Q: What surface of the universal stress protein from Miltoncostaea does this minibinder cover?

Target sequence: MGAFRHVACCIDASRSGGAALEEARGLSDAVGGRLSLVHAGPYTLTFEEVDGRRVPVREDLNAAARDWLRRRAGEIPGAEPVFLQGERGPAACAWAEEAGADLIVVGAGSGRLPGLVPGGFVHHLLEHAPCPVLVVRPRVRGGAAPSPAGGVAGR

Starting binder: MTEKLIEQFEELLSLLSERHDDPSELKIVLSKTLLGKIKPEDLPFSLPYDEEDGEYYIYYNGKEFIVVVEFDD

The predicted pose of the binder on its target:
Amino acid sequence: MGAFRHVACCIDASRSGGAALEEARGLSDAVGGRLSLVHAGPYTLTFEEVDGRRVPVREDLNAAARDWLRRRAGEIPGAEPVFLQGERGPAACAWAEEAGADLIVVGAGSGRLPGLVPGGFVHHLLEHAPCPVLVVRPRVRGGAAPSPAGGVAGR
Amino acid sequence: MTEKLIEQFEELLSLLSERHDDPSELKIVLSKTLLGKIKPEDLPFSLPYDEEDGEYYIYYNGKEFIVVVEFDD
């Protein structure tokens, strides 16, 4: 079995990735592969005083985000937390190539076509992902029927 | 060259077909970078050669999938 030896699930704090994580977990389990939970956070500029002058220093102030990612991964046996510094799209693609991820799984927000938001995370995946990307919609909870009022109702 | 990628893609479609009654609830993205490594005729479905980037519906093993692609324009 060559496929999906390394599944990467990209999660961020602004989206509930429960359905995406469930799918990534199911796929990696089906083939006995590795699962990485991937999250990106920015560098933060701070300042130090040196000889009376303020000198900019690049700091990693993502401790809470790293702790959150570690806890999420800890809930899943064998899952590996991966924290990346930088912009989400470029960082995830570069990491996936170097780490040999062969599937990237992400959650969908609004359900828009991926190519409609230039410069966004999904657009970057469309341009540069080194492997297939699976986009998973959040599930409808509460047992209510999904809204059948799709289609041409006034957007 | 790219038979490994095609086999991986077909395995993905098969696994999703087994896991989902309606796999069109998911979207499979094939990036411009990835498509540059694959001959379109080797895919298990047809892609339009003159279409813009976007979503395409395909059938595999009797189920409908949504594939999102970006072409060089």

A: It covers a hydrophobic patch around target F4, L27 and L103, the strand from V133 to V136, and the preceding helix end and loop. The binder's first helix lies on the patch, and its first strand pairs with the target's. All structures and outcomes here are computed, with no experimental check. Each variant is compared with the parent, the best design so far.

Q: Take T to Q at position 33, V to A at 68 and E to M at 70. T33 touches target E127 and H128, V68 meets P114, and E70 sits near E127. Is affinity likely to rise or fall?

A: Likely neither; predicted affinity holds. Q33 keeps only the backbone bond to target E127, A68 grazes L126, and M70 lies against L126 and E127. Relief from charge repulsion may offset the lost packing.

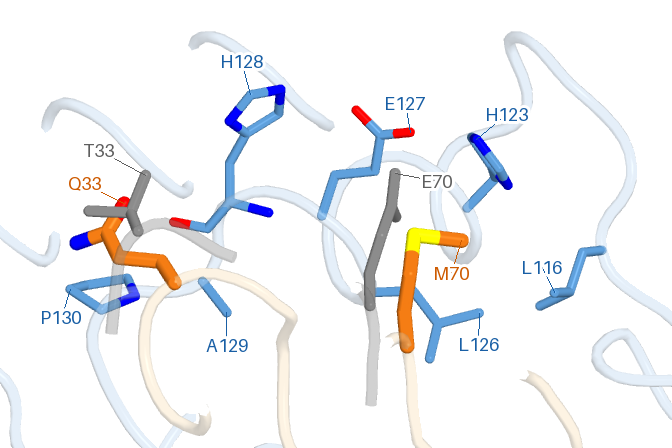
Changes T to Q at 33 and E to M at 70 appear near target L126, E127 and H128, with old side chains gray, new ones orange and target residues blue. Each close-up shows one of several predicted models, with close polar atoms joined by dashes; only those that persist from model to model count as bonds in the text.

Q: Would T to N at position 33 and E to F at 70, both beside target E127, hurt the binder's grip?

A: No, modelled binding holds steady. N33 hydrogen-bonds to the target backbone from E127 to A129, and F70 meets L126. Removing the acid brings no evident benefit.

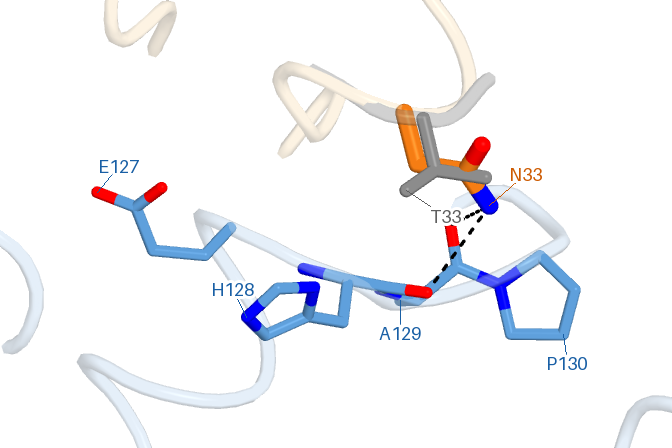
T to N at 33 is shown beside target E127 to P130.

Q: How is binding affected by L to I at position 34 and E to P at 70? L34 rests on target C131 and P132, and E70 neighbors E127.

A: It isn't, really, in the prediction. I34 adds target P130, P70 touches L126, and binder Q8 gains a hydrogen bond to target D102. Isoleucine seems a fair substitute for leucine here.

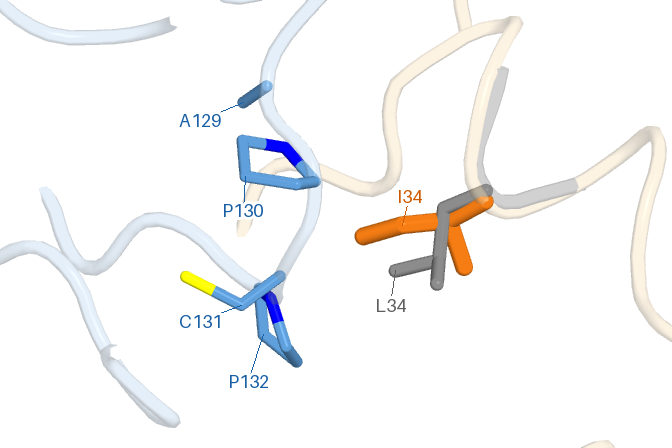
L to I at 34 is shown with target P130, C131 and P132.

Q: Tell me whether H to R at position 20 and S to F at 31 affect binding. H20 hydrogen-bonds to target E23; S31 nestles against L126 and bonds to A129's backbone.

A: They seem to: predicted binding weakens greatly. The binder has no reliable placement, so new contacts are unknown. Phenylalanine may crowd the serine's niche, but either change could be responsible.

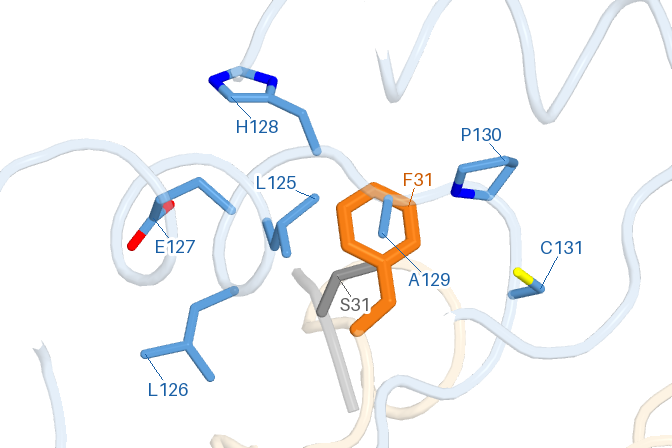
S to F at 31 is shown among target L125 to C131.

Q: Assess L to I at position 34 with V to I at 68. L34 touches target C131 and P132, and V68 touches P114.

A: Affinity is expected to hold. I34 again adds target P130 and I68 keeps P114, while binder L16 loses target L27. These conservative changes probably leave overall packing similar.

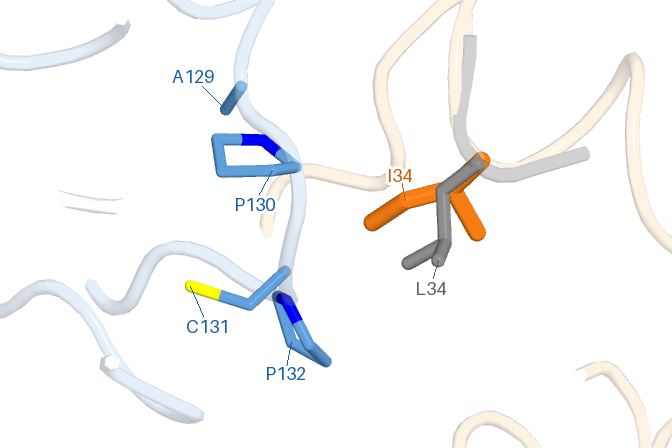
L to I at 34 appears against target A129 to P132.

Q: Would Q to M at position 8 and E to F at 11 loosen the grip? Both old residues touch target A3, and E11 also meets F4.

A: No, predicted binding stays level. Both new residues contact target A3 and F4, with M8 reaching P132 and F11 reaching V31. Extra hydrophobic contact here apparently adds little.

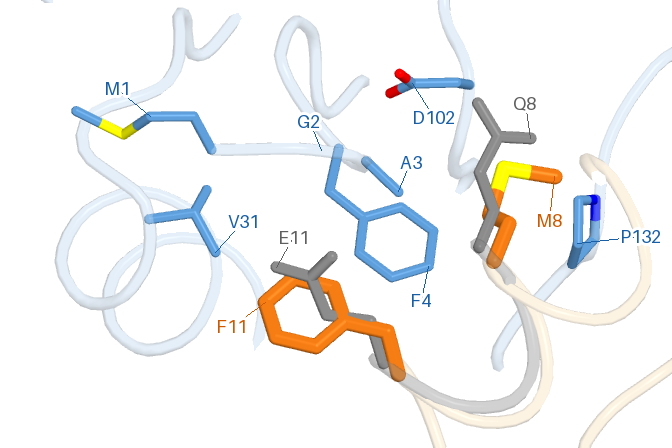
Q to M at 8 and E to F at 11 appear with target A3, F4, V31 and P132.

Q: How does binding respond to E to K at position 11, E to H at 25 and V to I at 29? E11 touches target A3 and F4, E25 grazes R137, and V29 meets L126 and V133.

A: Positively, by prediction, and this variant becomes the parent. K11 keeps the same contacts. H25 pairs its backbone with target R137's, and leans on and hydrogen-bonds to R139. I29 adds target V135. Longer strand pairing may help, though no change is isolated.

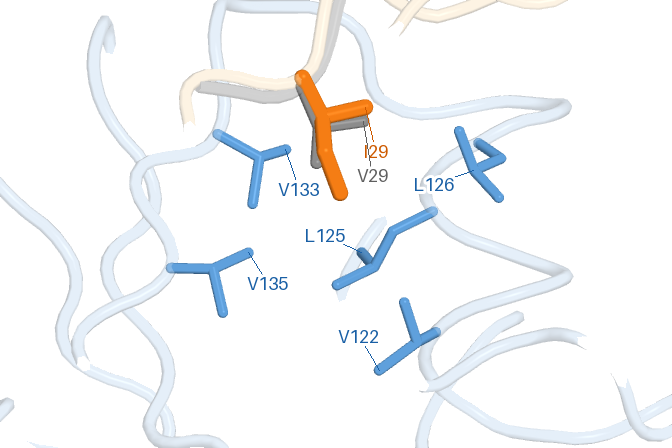
V to I at 29 is shown with target L126, V133 and V135.

Q: Do L to R at position 12, L to P at 26 and K to N at 32 affect binding? L12 contacts target F4 and L103, L26 contacts L134 and V136, and K32 forms a salt bridge with E127.

A: They seem to: modelled binding is far weaker, with no dependable pose. Arginine would put charge into a hydrophobic patch and proline could distort the pairing strand, but their effects cannot be separated.

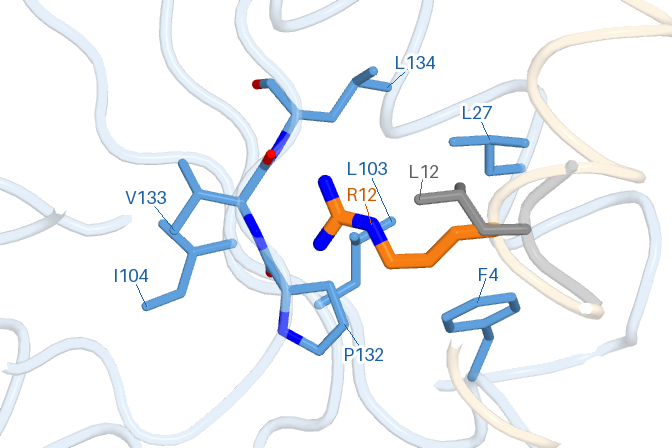
L to R at 12, laid onto the parent's pose, appears near target F4, L103 and L134.

Q: Is affinity likely to shift with H to N at position 25 and I to V at 29? H25 bonds to target R137 and R139; I29 touches L126, V133 and V135.

A: Predicted affinity holds. N25 preserves hydrogen bonding to both target arginines, V29 loses V135, and binder L26 loses target L134. This suggests isoleucine's extra methyl group is dispensable.

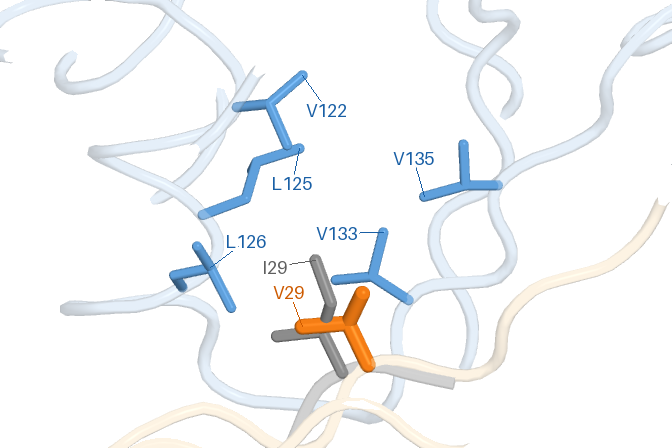
I to V at 29 is shown facing target L126, V133 and V135.

Q: Would K to R at position 4 and V to L at 69 hurt? They lie in the first helix and third strand, without lasting target contact.

A: No, they improve predicted binding, and both carry forward into the new parent. Neither new residue steadily touches the target, and binder K27 now sits near the like-charged target R137. The contacts don't explain the gain.

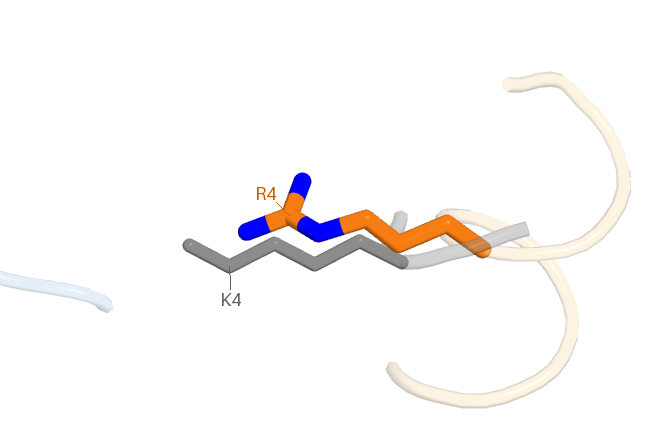
K to R at 4 is shown with no target residue close enough to draw.

Q: How is binding affected by D to W at position 22, S to V at 31 and D to Y at 53? D22 bonds to target R139, S31 to A129, and D53 forms a salt bridge with R112.

A: Negatively, with a large predicted loss. W22 and Y53 instead touch the target's tail, at A145 and P146 and at R155. V31 loses the A129 bond, and binder K32 loses its backbone bond to target L126. Losing these polar anchors together plausibly explains it.

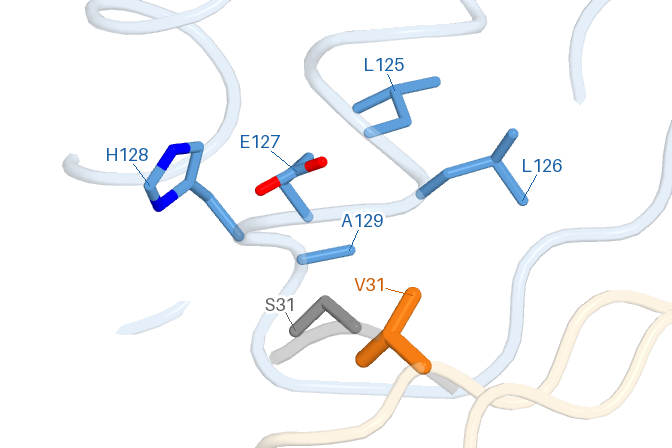
S to V at 31 appears beside target L125 to A129.

Q: Tell me whether K to R at position 32 and D to L at 72 matter. K32 bonds to target L126 and E127; D72 has no regular partner.

A: They don't appear to alter predicted binding. R32 keeps the backbone bond and salt bridge, as suits another positive residue, and L72 stays unengaged.

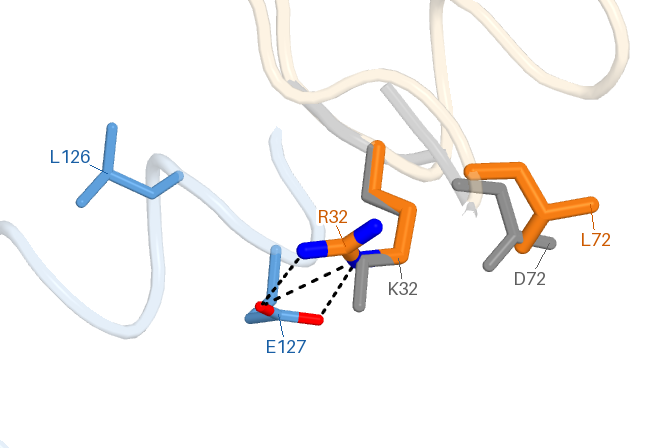
K to R at 32 and D to L at 72 appear with target L126 and E127.

Q: Assess S to V at position 24 with I to V at 29. S24 brushes target R139, and I29 meets L126, V133 and V135.

A: Affinity is expected neither to rise nor fall. V24's backbone bonds to target R137, while V29 loses V135. Both differences may simply be minor.

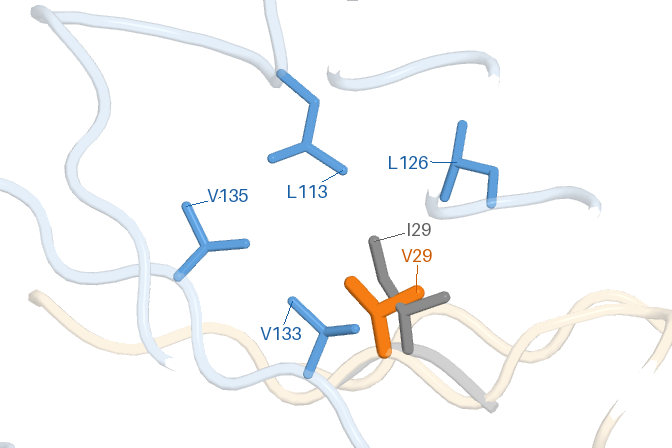
I to V at 29 appears among target L113, L126, V133 and V135.

Q: Would Q to I at position 8 and I to A at 29 weaken the grip? Q8 now touches target F4 and P132 and bonds to D102; I29 meets L126, V133 and V135.

A: No, computed binding holds. I8 loses only the hydrogen bond. A29 sheds its packing but still pairs with target V133, suggesting that the backbone matters most there.

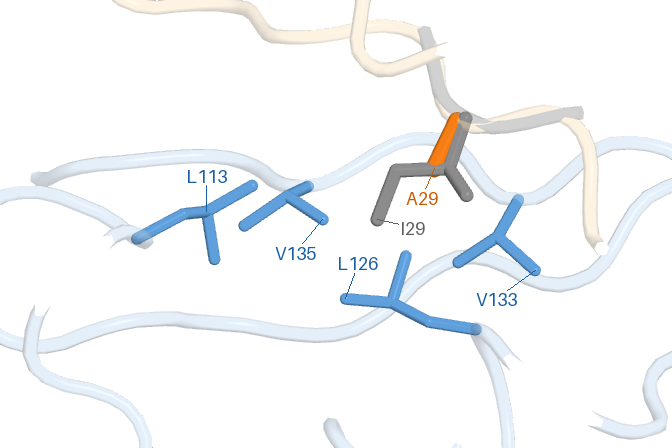
I to A at 29 is shown near target L126, V133 and V135.

Q: What happens to binding with Q to R at position 8, H to N at 25 and L to R at 35? Q8 contacts target F4, D102 and P132, H25 holds R137 and R139, and L35 has no stable partner.

A: It falls sharply in the prediction. R8 and N25 keep those neighbors and R35 finds none, while binder R19 and L26 lose target L27 and L134, respectively. Since N25 is tolerated in an earlier variant, the new arginines are likelier causes.

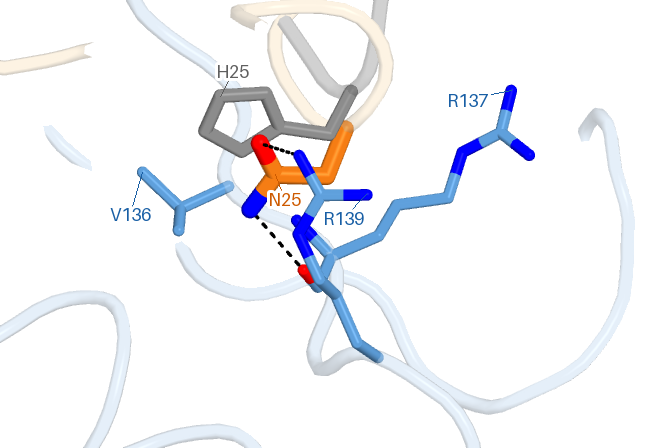
H to N at 25 is shown with target V136, R137 and R139.

Q: Do K to V at position 32, D to S at 53 and E to R at 70 affect binding? K32 pairs with target E127, D53 with R112, and E70 lies by L126 and E127.

A: Apparently not, as modelled. Both salt bridges vanish, but V32 keeps its backbone bond to target L126, and R70 forms a new bridge to E127 that may compensate.

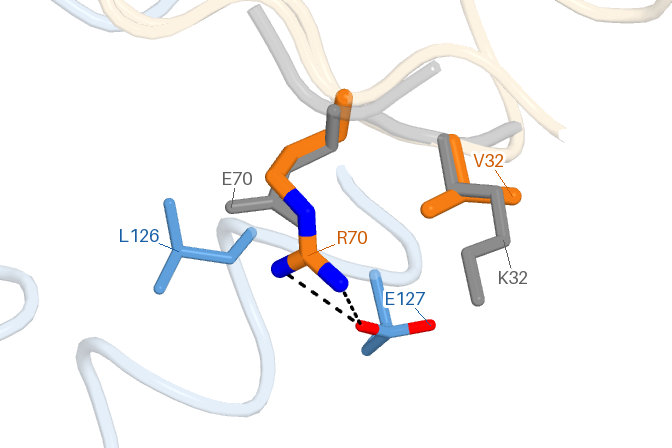
K to V at 32 and E to R at 70 appear beside target L126 and E127.

Q: Is affinity likely to rise or fall with S to R at position 31 and L to I at 34? S31 contacts target L126 and A129; L34 contacts C131 and P132.

A: It is predicted to fall. R31 bonds to the target backbone at L126, E127 and A129, and I34 adds P130, but the binder helix's contacts shift. With I34 tolerated elsewhere, arginine's bulk is the likelier cause, despite its added bonds.

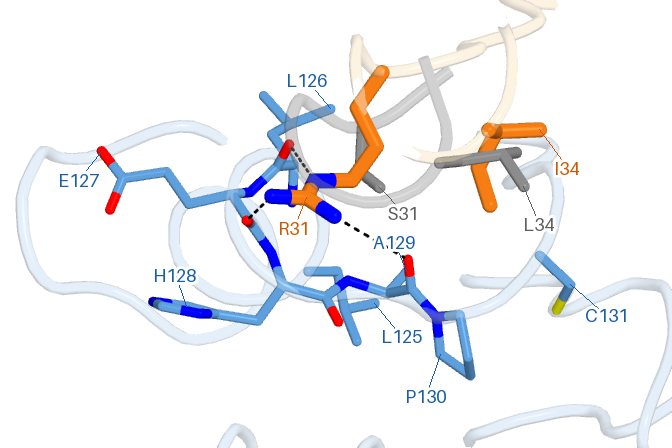
S to R at 31 and L to I at 34 appear along target L125 to C131.

Q: Which design comes out best?

A: The one carrying K to R at position 4, E to K at 11, E to H at 25, V to I at 29 and V to L at 69. Its modelled interface is confident, and its predicted binding is far better than the start's.

Its sequence: MTERLIEQFEKLLSLLSERHDDPSHLKIILSKTLLGKIKPEDLPFSLPYDEEDGEYYIYYNGKEFIVVLEFDD

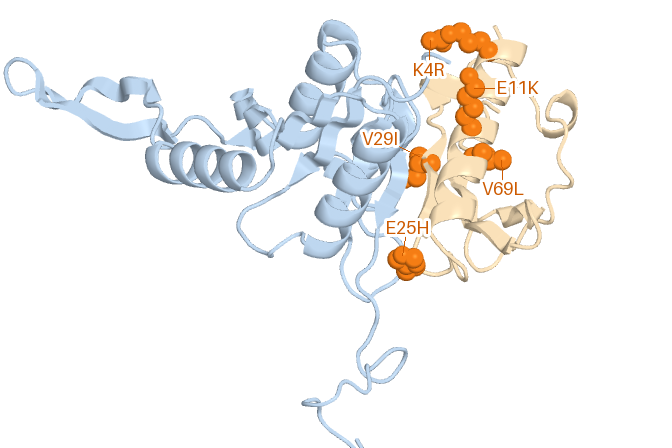
The whole complex shows the target pale blue, the binder pale orange and the changed side chains as orange spheres.

Q: What does this target want from a binder?

A: The predictions favor hydrophobic side chains at binder positions 12, 15, 16 and 26, covering target F4, L27, L103, L134 and V136, with binder R19 and H20 engaging target E23. They favor backbone pairing from binder positions 25, 27 and 29 to target R137, V135 and V133, with histidine or asparagine at 25 reaching R139. In the binder's following loop, they favor a small serine at 31, backbone bonds from 32 and 33, and leucine or isoleucine at 34.

Binder positions 11, 29, 33 and 70 accept varied side chains, and added contacts alone promise no gain. The predictions argue against anything larger than serine at 31 and, less certainly because the changes come in groups, against arginine at 8, 12, 20 or 35, proline at 26, and large aromatics at 22 and 53.